# A minibinder against a CBS domain-containing protein

A loop histidine, flanked by valine, threonine and leucine, distinguishes this site on a CBS domain-containing protein from a Nitrospirota bacterium. The binding partner is a helical minibinder of 65 residues. All structures and binding effects described here are inferred by computation, not observed in experiments.

Target sequence: MSMNKKTVRDFRPYEPPLVVGEDADIITLVGEFIRNPTLHHLCVIDKDRRLLGLINRKRLFKSLFLHHLSPDTRLSKIIGLLTAERSSDLMVTHLITCTEDDSIHDVIREMIEHKIREVPVLDGQERVLGFITIPMIMREWLEENRC

Starting binder: RLRYYQTPRGQEVLKRRAKKQLKALRENGISVEQHAKDVEEMEDDDGQKSKEDQQLVVKTIKELQ

Computed backbone of the complex, before any changes:
């Protein structure tokens, strides 16, 4: 089946997610990214494993080394990082996500338009099944275009 | 989507974040107005809408003043 007709479900198995609860401390977040250096995002979940938000690896890294930022970085711009003590303080909750029934064509468009490298795949109860990543999509493109 | 912050737990988290940030702004002599202007210039984190999240925190900070 050509990529134009595929849905997200056709890209299983998804990249396994990194997960923490909403009260995880900064040290725990760092440990998760060290253990799995492939993904750029960590999922914050509730007790029912529903996705609450994402923590970007670069944003966490910046929060660890605020004194290394450019001298012209205004303190006003980093207040959110400066005050973050737990996962729910760093997470972004206004997310771009997909479901298994979404067209991969639409997901690819979102990724290009919004410069997204990986998208969480959610089930019908908003639990994280995993991620669709650029390498996964490119691998499928390569399979379709081999002689 | 702002659905998490519409829940009772999300409201608690939002208010906690706002209170901590307001305290930090005051301790550093930074006006909420200057912070709001800087938030308008934020870029999203790898396609995630961090600007929209922080704008909601700023709105909550203004309500706490």
């Amino acid at each position: 089946m050509s990529m134009n007709k595929k849905t997200v479900r056709d890209f299983r198995p998804y990249e396994p997610p990194l997960v923490v609860g909403e009260d995880a401390d900064i040290i725990t977040l760092v440990g998760e990214f060290i253990r799995n250096p492939t993904l750029h995002h960590l999922c914050v979940i509730d007790k029912d494993r529903r996705l609450l938000g994402l923590i970007n690896r670069k944003r966490l890294f910046k929060s660890l080394f605020l004194h290394h930022l450019s001298p012209d970085t205004r303190l006003s711009k980093i207040i959110g990082l400066l005050t973050a003590e737990r996962s729910s303080d760093l997470m972004v909750t206004h997310l771009i996500t997909c479901t298994e029934d979404d067209s991969i064509h639409d997901v690819i468009r979102e990724m290009i338009e919004h410069k997204i490298r990986e998208v969480p795949v959610l089930d019908g109860q908003e639990r994280v099944l995993g991620f669709i990543t650029i390498p996964m999509i490119m691998r499928e493109w390569l399979e379709e275009n081999r002689c | 989507r702002l659905r998490y912050y519409q829940t009772p737990r999300g409201q608690e988290v939002l208010k906690r974040r706002a209170k901590k940030q307001l305290k930090a702004l005051r301790e550093n002599g930074i006006s909420v107005e200057q912070h709001a202007k800087d938030v308008e210039e934020m870029e999203d984190d790898d396609g995630q809408k961090s600007k929209e999240d922080q704008q909601l925190v700023v709105k909550t900070i203004k309500e706490l003043q």

Each design is made from the best design so far and compared with it. Replacements are always in the binder.

## Helix 2 and the neighbouring contacts

The first design is K20->A/L25->P/D46->E. Binder K20 forms salt bridges with target E85 and D89, L25 rests on target I79, and D46 lies against target H41 while pairing with R117. Predicted affinity decreases sharply, and no reliable pose emerges. Proline probably disrupts helix 2, although the replacements are not tested separately.

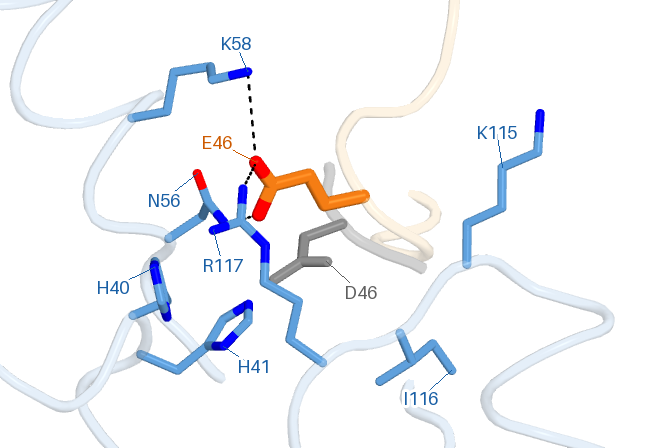
D46->E near target H41, K115 and R117, with the old side chain gray, the new one orange and target residues blue. In every panel, a dashed line is a polar contact in that particular model; the text goes by what most predictions agree on, which may be fewer bonds.

In H35->L/E52->Y, the original helix 3 histidine hydrogen-bonds to the backbone of target S76 and touches I79, while the helix 4 glutamate bonds to and rests on target H94. The pair is predicted to diminish binding greatly. The binder's placement becomes uncertain, perhaps because leucine cannot hydrogen-bond or because tyrosine is too bulky.

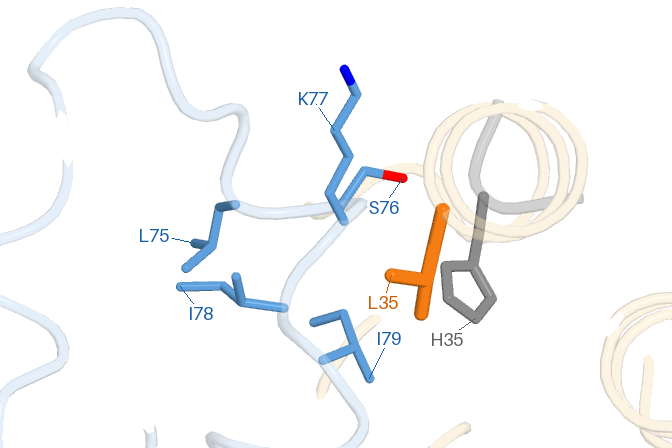
H35->L laid onto the earlier pose, near target S76 and I79.

R1->G/K49->A/T60->V alters binder R1 and K49, which both make backbone hydrogen bonds with target H94; K49 also lies against H94 and I96. T60 has no lasting contact. Predicted affinity is essentially unchanged, and the starting design is kept. A49 still meets H94, G1 only grazes it, and binder D45 loses its salt bridge to target R59. The lost interactions appear dispensable.

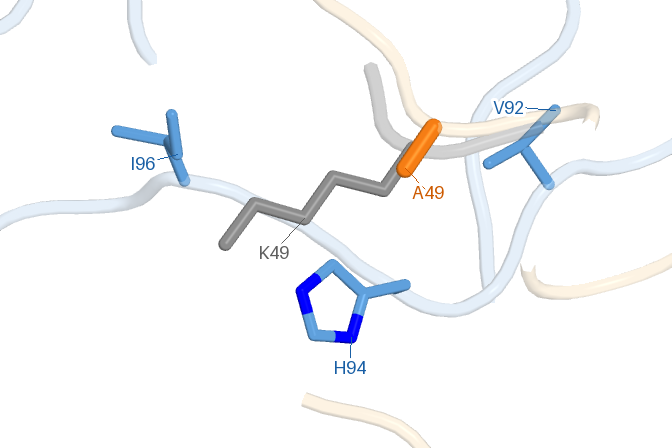
K49->A beside target V92, H94 and I96.

Q21->L/L25->V changes helix 2 where binder Q21 covers target I79 and T83, and L25 covers I79. This design comes out behind in the prediction. Both new residues reach I79, but position 21 no longer meets T83. That loss, or valine's weaker preference for helices, may be responsible.

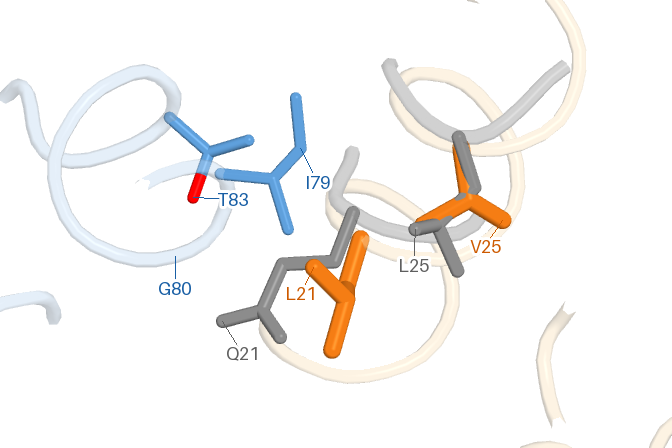
Q21->L/L25->V beside target I79, G80 and T83.

Q21->K/I30->F replaces the same glutamine and a loop isoleucine that sits on target L75 and S76. The prediction puts it far behind, with no dependable pose. A charge beside the hydrophobic I79 or a large ring in the loop could each be a poor fit.

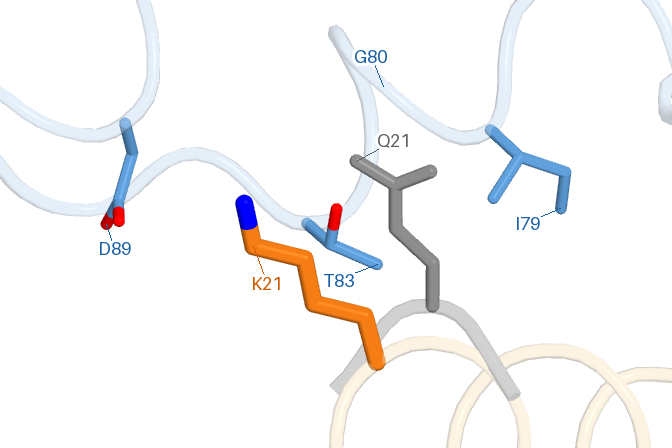
Q21->K laid onto the earlier pose, near target I79, T83 and D89.

Next is R16->W/Q34->L. Binder R16 pairs with target D89, hydrogen-bonds to S88 and lies against the similarly charged R86; Q34 only skims target R74 and S76. Predicted affinity decreases steeply, and the complex is poorly defined. Tryptophan may be too large and nonpolar for this polar patch, though L34 could contribute.

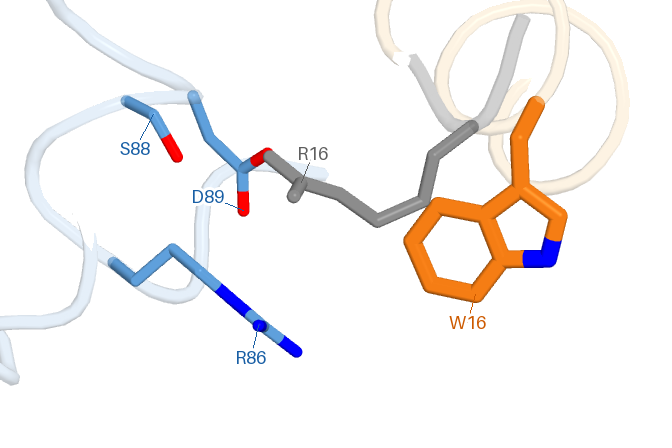
R16->W laid onto the earlier pose, near target R86, S88 and D89.

## The target's H94 loop and its surroundings

G47->L/K49->Q/D53->S replaces a glycine that skims target I96 and H114 to I116, the lysine on target H94, and an aspartate in helix 4. That aspartate, D53, rests on target V92 and T93 and hydrogen-bonds to T93 and the backbone of T93 and H94. The combination is predicted to diminish binding. S53 keeps the T93 bonds but loses the packing and the H94 bond, while L47 and Q49 make only glancing contact. Serine may be too short here, and removing glycine may strain the loop.

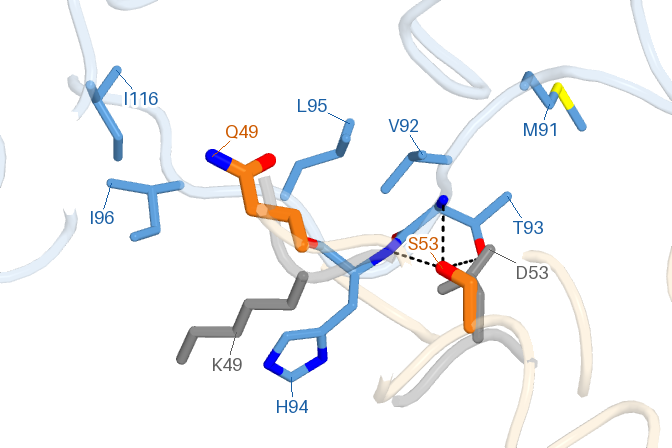
D53->S/K49->Q beside target V92, T93, H94 and I96.

L2->M/L25->I/I30->A changes hydrophobic residues that lie on target H94, on I79, and on L75 and S76, respectively. Predicted affinity decreases. M2 merely brushes T93, I25 and A30 make no lasting contact, and binder Q21 and N28 slip off target I79, T83 and L75. Reduced coverage of this hydrophobic helix face is a plausible cause.

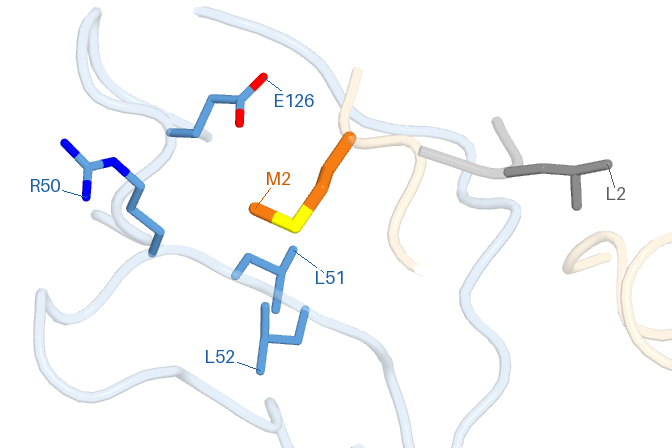
L2->M with the old binder laid onto the new pose, near target R50, L52 and E126.

In S50->F/D53->I, both original residues touch target V92, and D53 also bonds to T93 and H94. The design falls behind in the prediction. F50 lies against target R59 and L81, and I53 stays on V92 but makes no hydrogen bonds. The added hydrophobic contact apparently does not compensate for leaving the loop's polar groups without this partner.

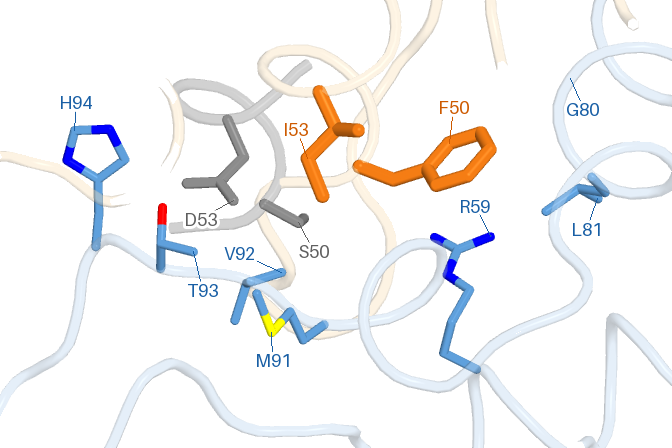
D53->I/S50->F among target R59, L81, V92 and T93.

V13->I/H35->E/D53->H combines a position that grazes target E22 and S88 with the histidine on target S76 and the aspartate on T93. It is predicted to diminish binding severely and yields no trustworthy pose. A ring at position 53 may not reproduce the carboxylate's hydrogen bonds, but the effect of E35 cannot be separated from this.

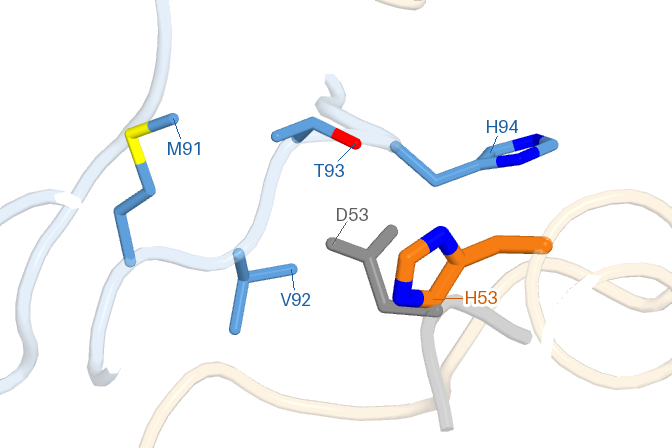
D53->H laid onto the earlier pose, near target V92, T93 and H94.

## The target's L75–D89 stretch and nearby loops

R16->Q/N28->F/E52->V replaces the arginine paired with target D89, an asparagine on target L75, and the glutamate bonded to target H94. The prediction is about level, so the starting design stays. Q16 hydrogen-bonds to R86 instead, F28 covers L75 and L82, and V52 still rests on H94. Either the old polar interactions matter little or the extra packing offsets their loss.

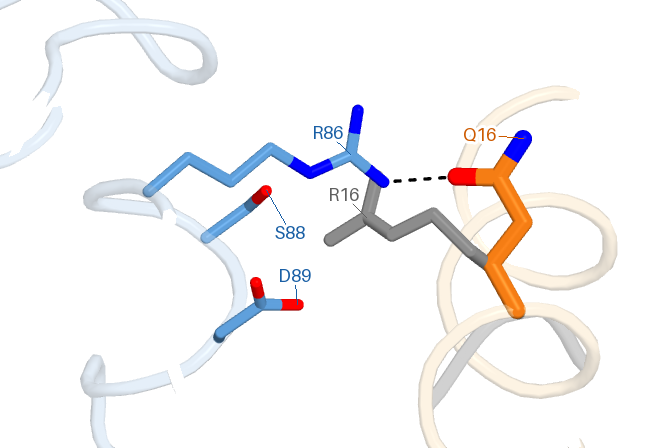
R16->Q beside target R86, S88 and D89.

In T7->S/H35->L/Q54->N, binder T7 has no persistent contact, Q54 only brushes target G80, and H35 engages target S76 and I79. Predicted affinity decreases heavily, leaving the pose unresolved. Since the other replacements are conservative and both designs with L35 fare alike, leucine at this position is the likeliest cause.

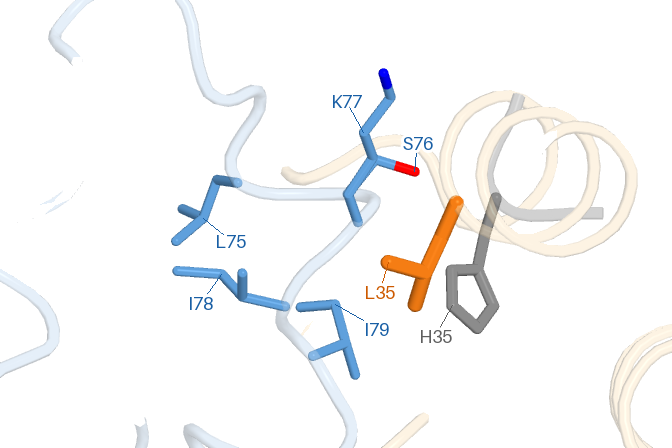
H35->L laid onto the earlier pose, with target L75 through I79.

K20->N/D45->H/D46->S removes charged side chains. Binder K20 pairs with target E85 and D89 but lies close to R86, while D45 and D46 pair with target R59 and R117. This design comes out ahead in the prediction and becomes the best design so far. N20 just brushes T83, H45 has no lasting contact, and S46 skims H114 to I116. Relief of repulsion from R86 may help, but the contacts do not readily explain the gain.

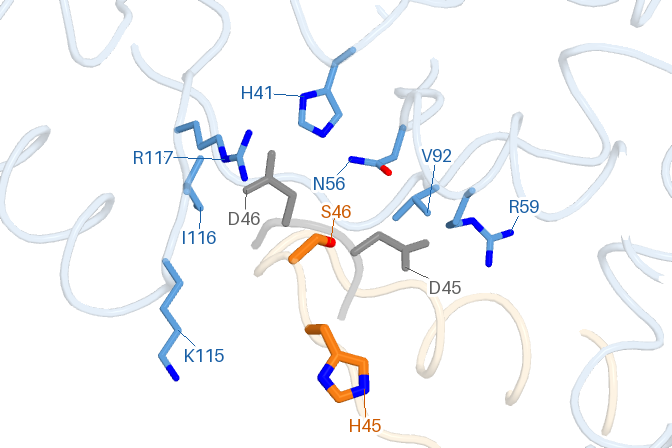
D46->S/D45->H near target R59, K115, I116 and R117.

On this new background comes R3->K/R17->H/H35->T. Binder R3 pairs with target E126, R17 lies on target D89 and bonds to its backbone, and H35 engages target S76 and I79. The set is predicted to diminish binding. K3 keeps its salt bridge, and H17 stays on D89 while moving its hydrogen bonds to G80 and T83. T35 hardly reaches the target, and binder R16 loses its bond to S88. The short threonine or the rearrangement around D89 may account for the decline.

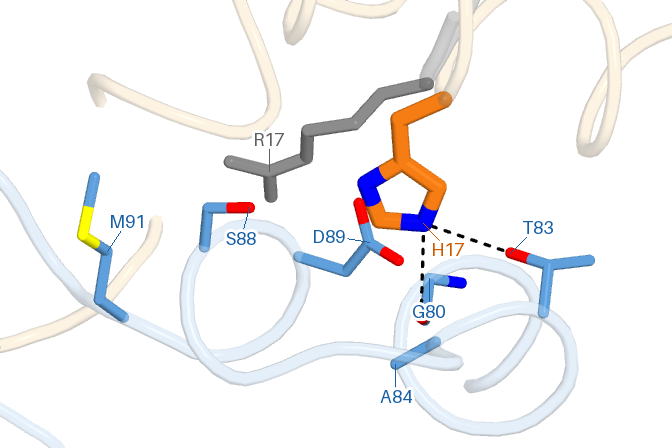
R17->H among target G80, T83 and D89.

## Hydrophobic surfaces around I79, L54 and H94

In A24->V/Q48->F, the original alanine only skims target I79 and T83, while the glutamine lies on target L54 and L95 and bonds to the I96 backbone. The pair is predicted to boost binding, and both replacements are carried forward. V24 fits against L75, I79 and T83, and F48 against H41 and L54. Better filling of these largely nonpolar surfaces probably outweighs the lost hydrogen bonds, including that from binder H35 to the S76 backbone. Neither replacement can be credited alone.

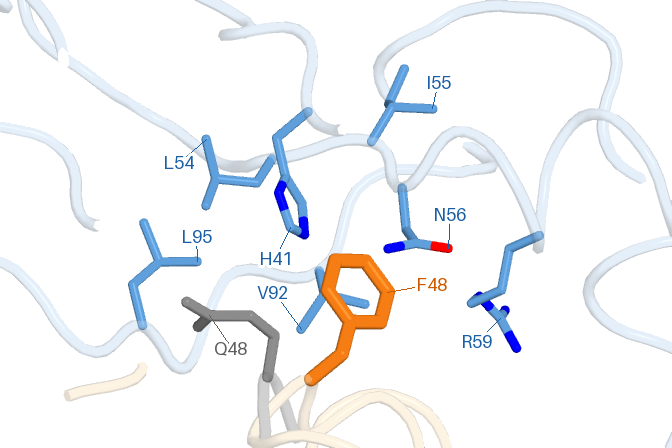
Q48->F among target H41, L54 and L95.

R1->G/K49->G/E52->L surrounds target H94, which binder R1 now only grazes, K49 rests on, and E52 both touches and hydrogen-bonds. Predicted affinity increases, making this the best design so far. L52 keeps the contact with H94, and the glycines scarcely meet the target. Binder F48 now also reaches target I96, and S50 bonds to target R59. Glycine at 49 may let the loop settle more closely, while leucine offers the histidine ring a nonpolar surface.

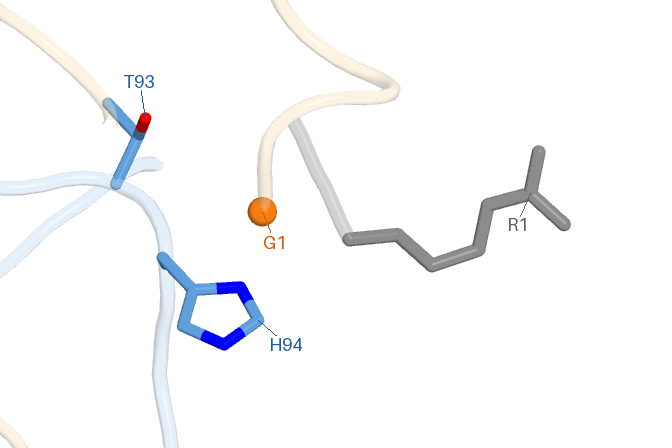
R1->G near target T93 and H94.

L2->V/R17->E/V24->F changes the leucine on target H94, the arginine on target D89, and the valine on target L75, I79 and T83. It comes out far behind in the prediction. V2 still touches H94, but E17 places a negative charge beside D89. F24 trades T83 for L82, while binder N28 leaves L75 and G47 loses a backbone bond with target H114. Charge repulsion and an oversized ring are both plausible causes.

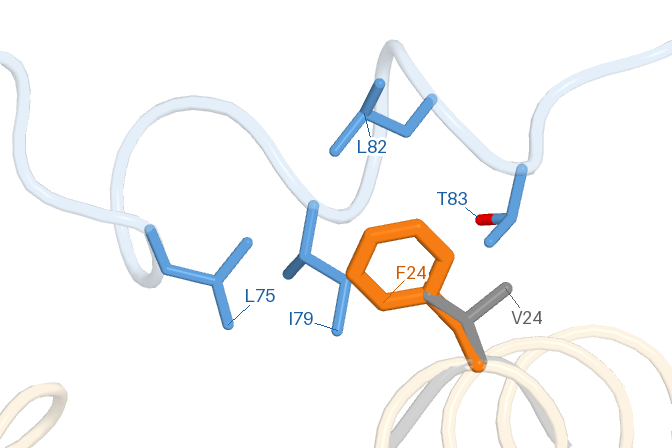
V24->F beside target L75, I79, L82 and T83.

## The resulting interface

The best design overall carries R1->G/K20->N/A24->V/D45->H/D46->S/Q48->F/K49->G/E52->L. Its predicted affinity is far above that of the starting binder, and its interface is modelled with confidence.

Final binder: GLRYYQTPRGQEVLKRRAKNQLKVLRENGISVEQHAKDVEEMEDHSGFGSKLDQQLVVKTIKELQ

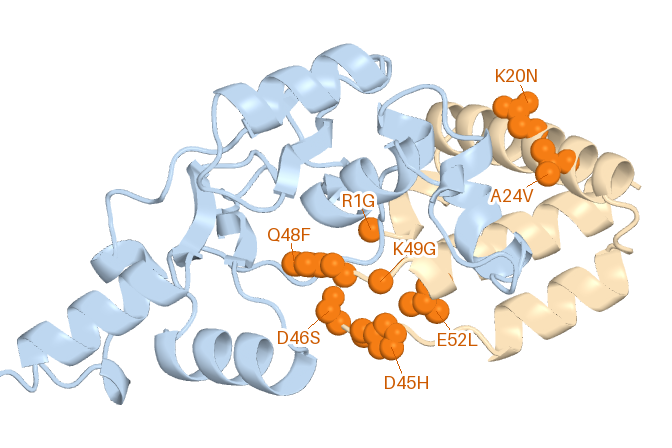
The final complex, with the target pale blue, the binder pale orange and side chains that differ from the start as orange spheres.

The predictions favor hydrophobic side chains of suitable size on the target's nonpolar surfaces, although every replacement was assessed alongside others. Binder V24, together with Q21, L25, N28 and I30, covers the target helix bearing L75, I79 and T83. The aromatic F48 lies among target H41, L54, L95, I96 and I116, with flexible glycines on either side of it. Leucines at binder positions 2 and 52 rest on target H94.

Among polar contacts, the predictions favor keeping aspartate at 53 against target T93, histidine at 35 beside S76, and arginine at 17 on D89, since every design replacing any of them falls behind. Binder R3 and R9 also complement target E126, E22 and D23, whereas the original salt bridges from positions 20, 45 and 46 appear expendable. The modelled outcomes argue against proline within helix 2, a negative charge facing D89, bulky rings at 16, 24 or 30, and trimming the residues that cover L75 and I79.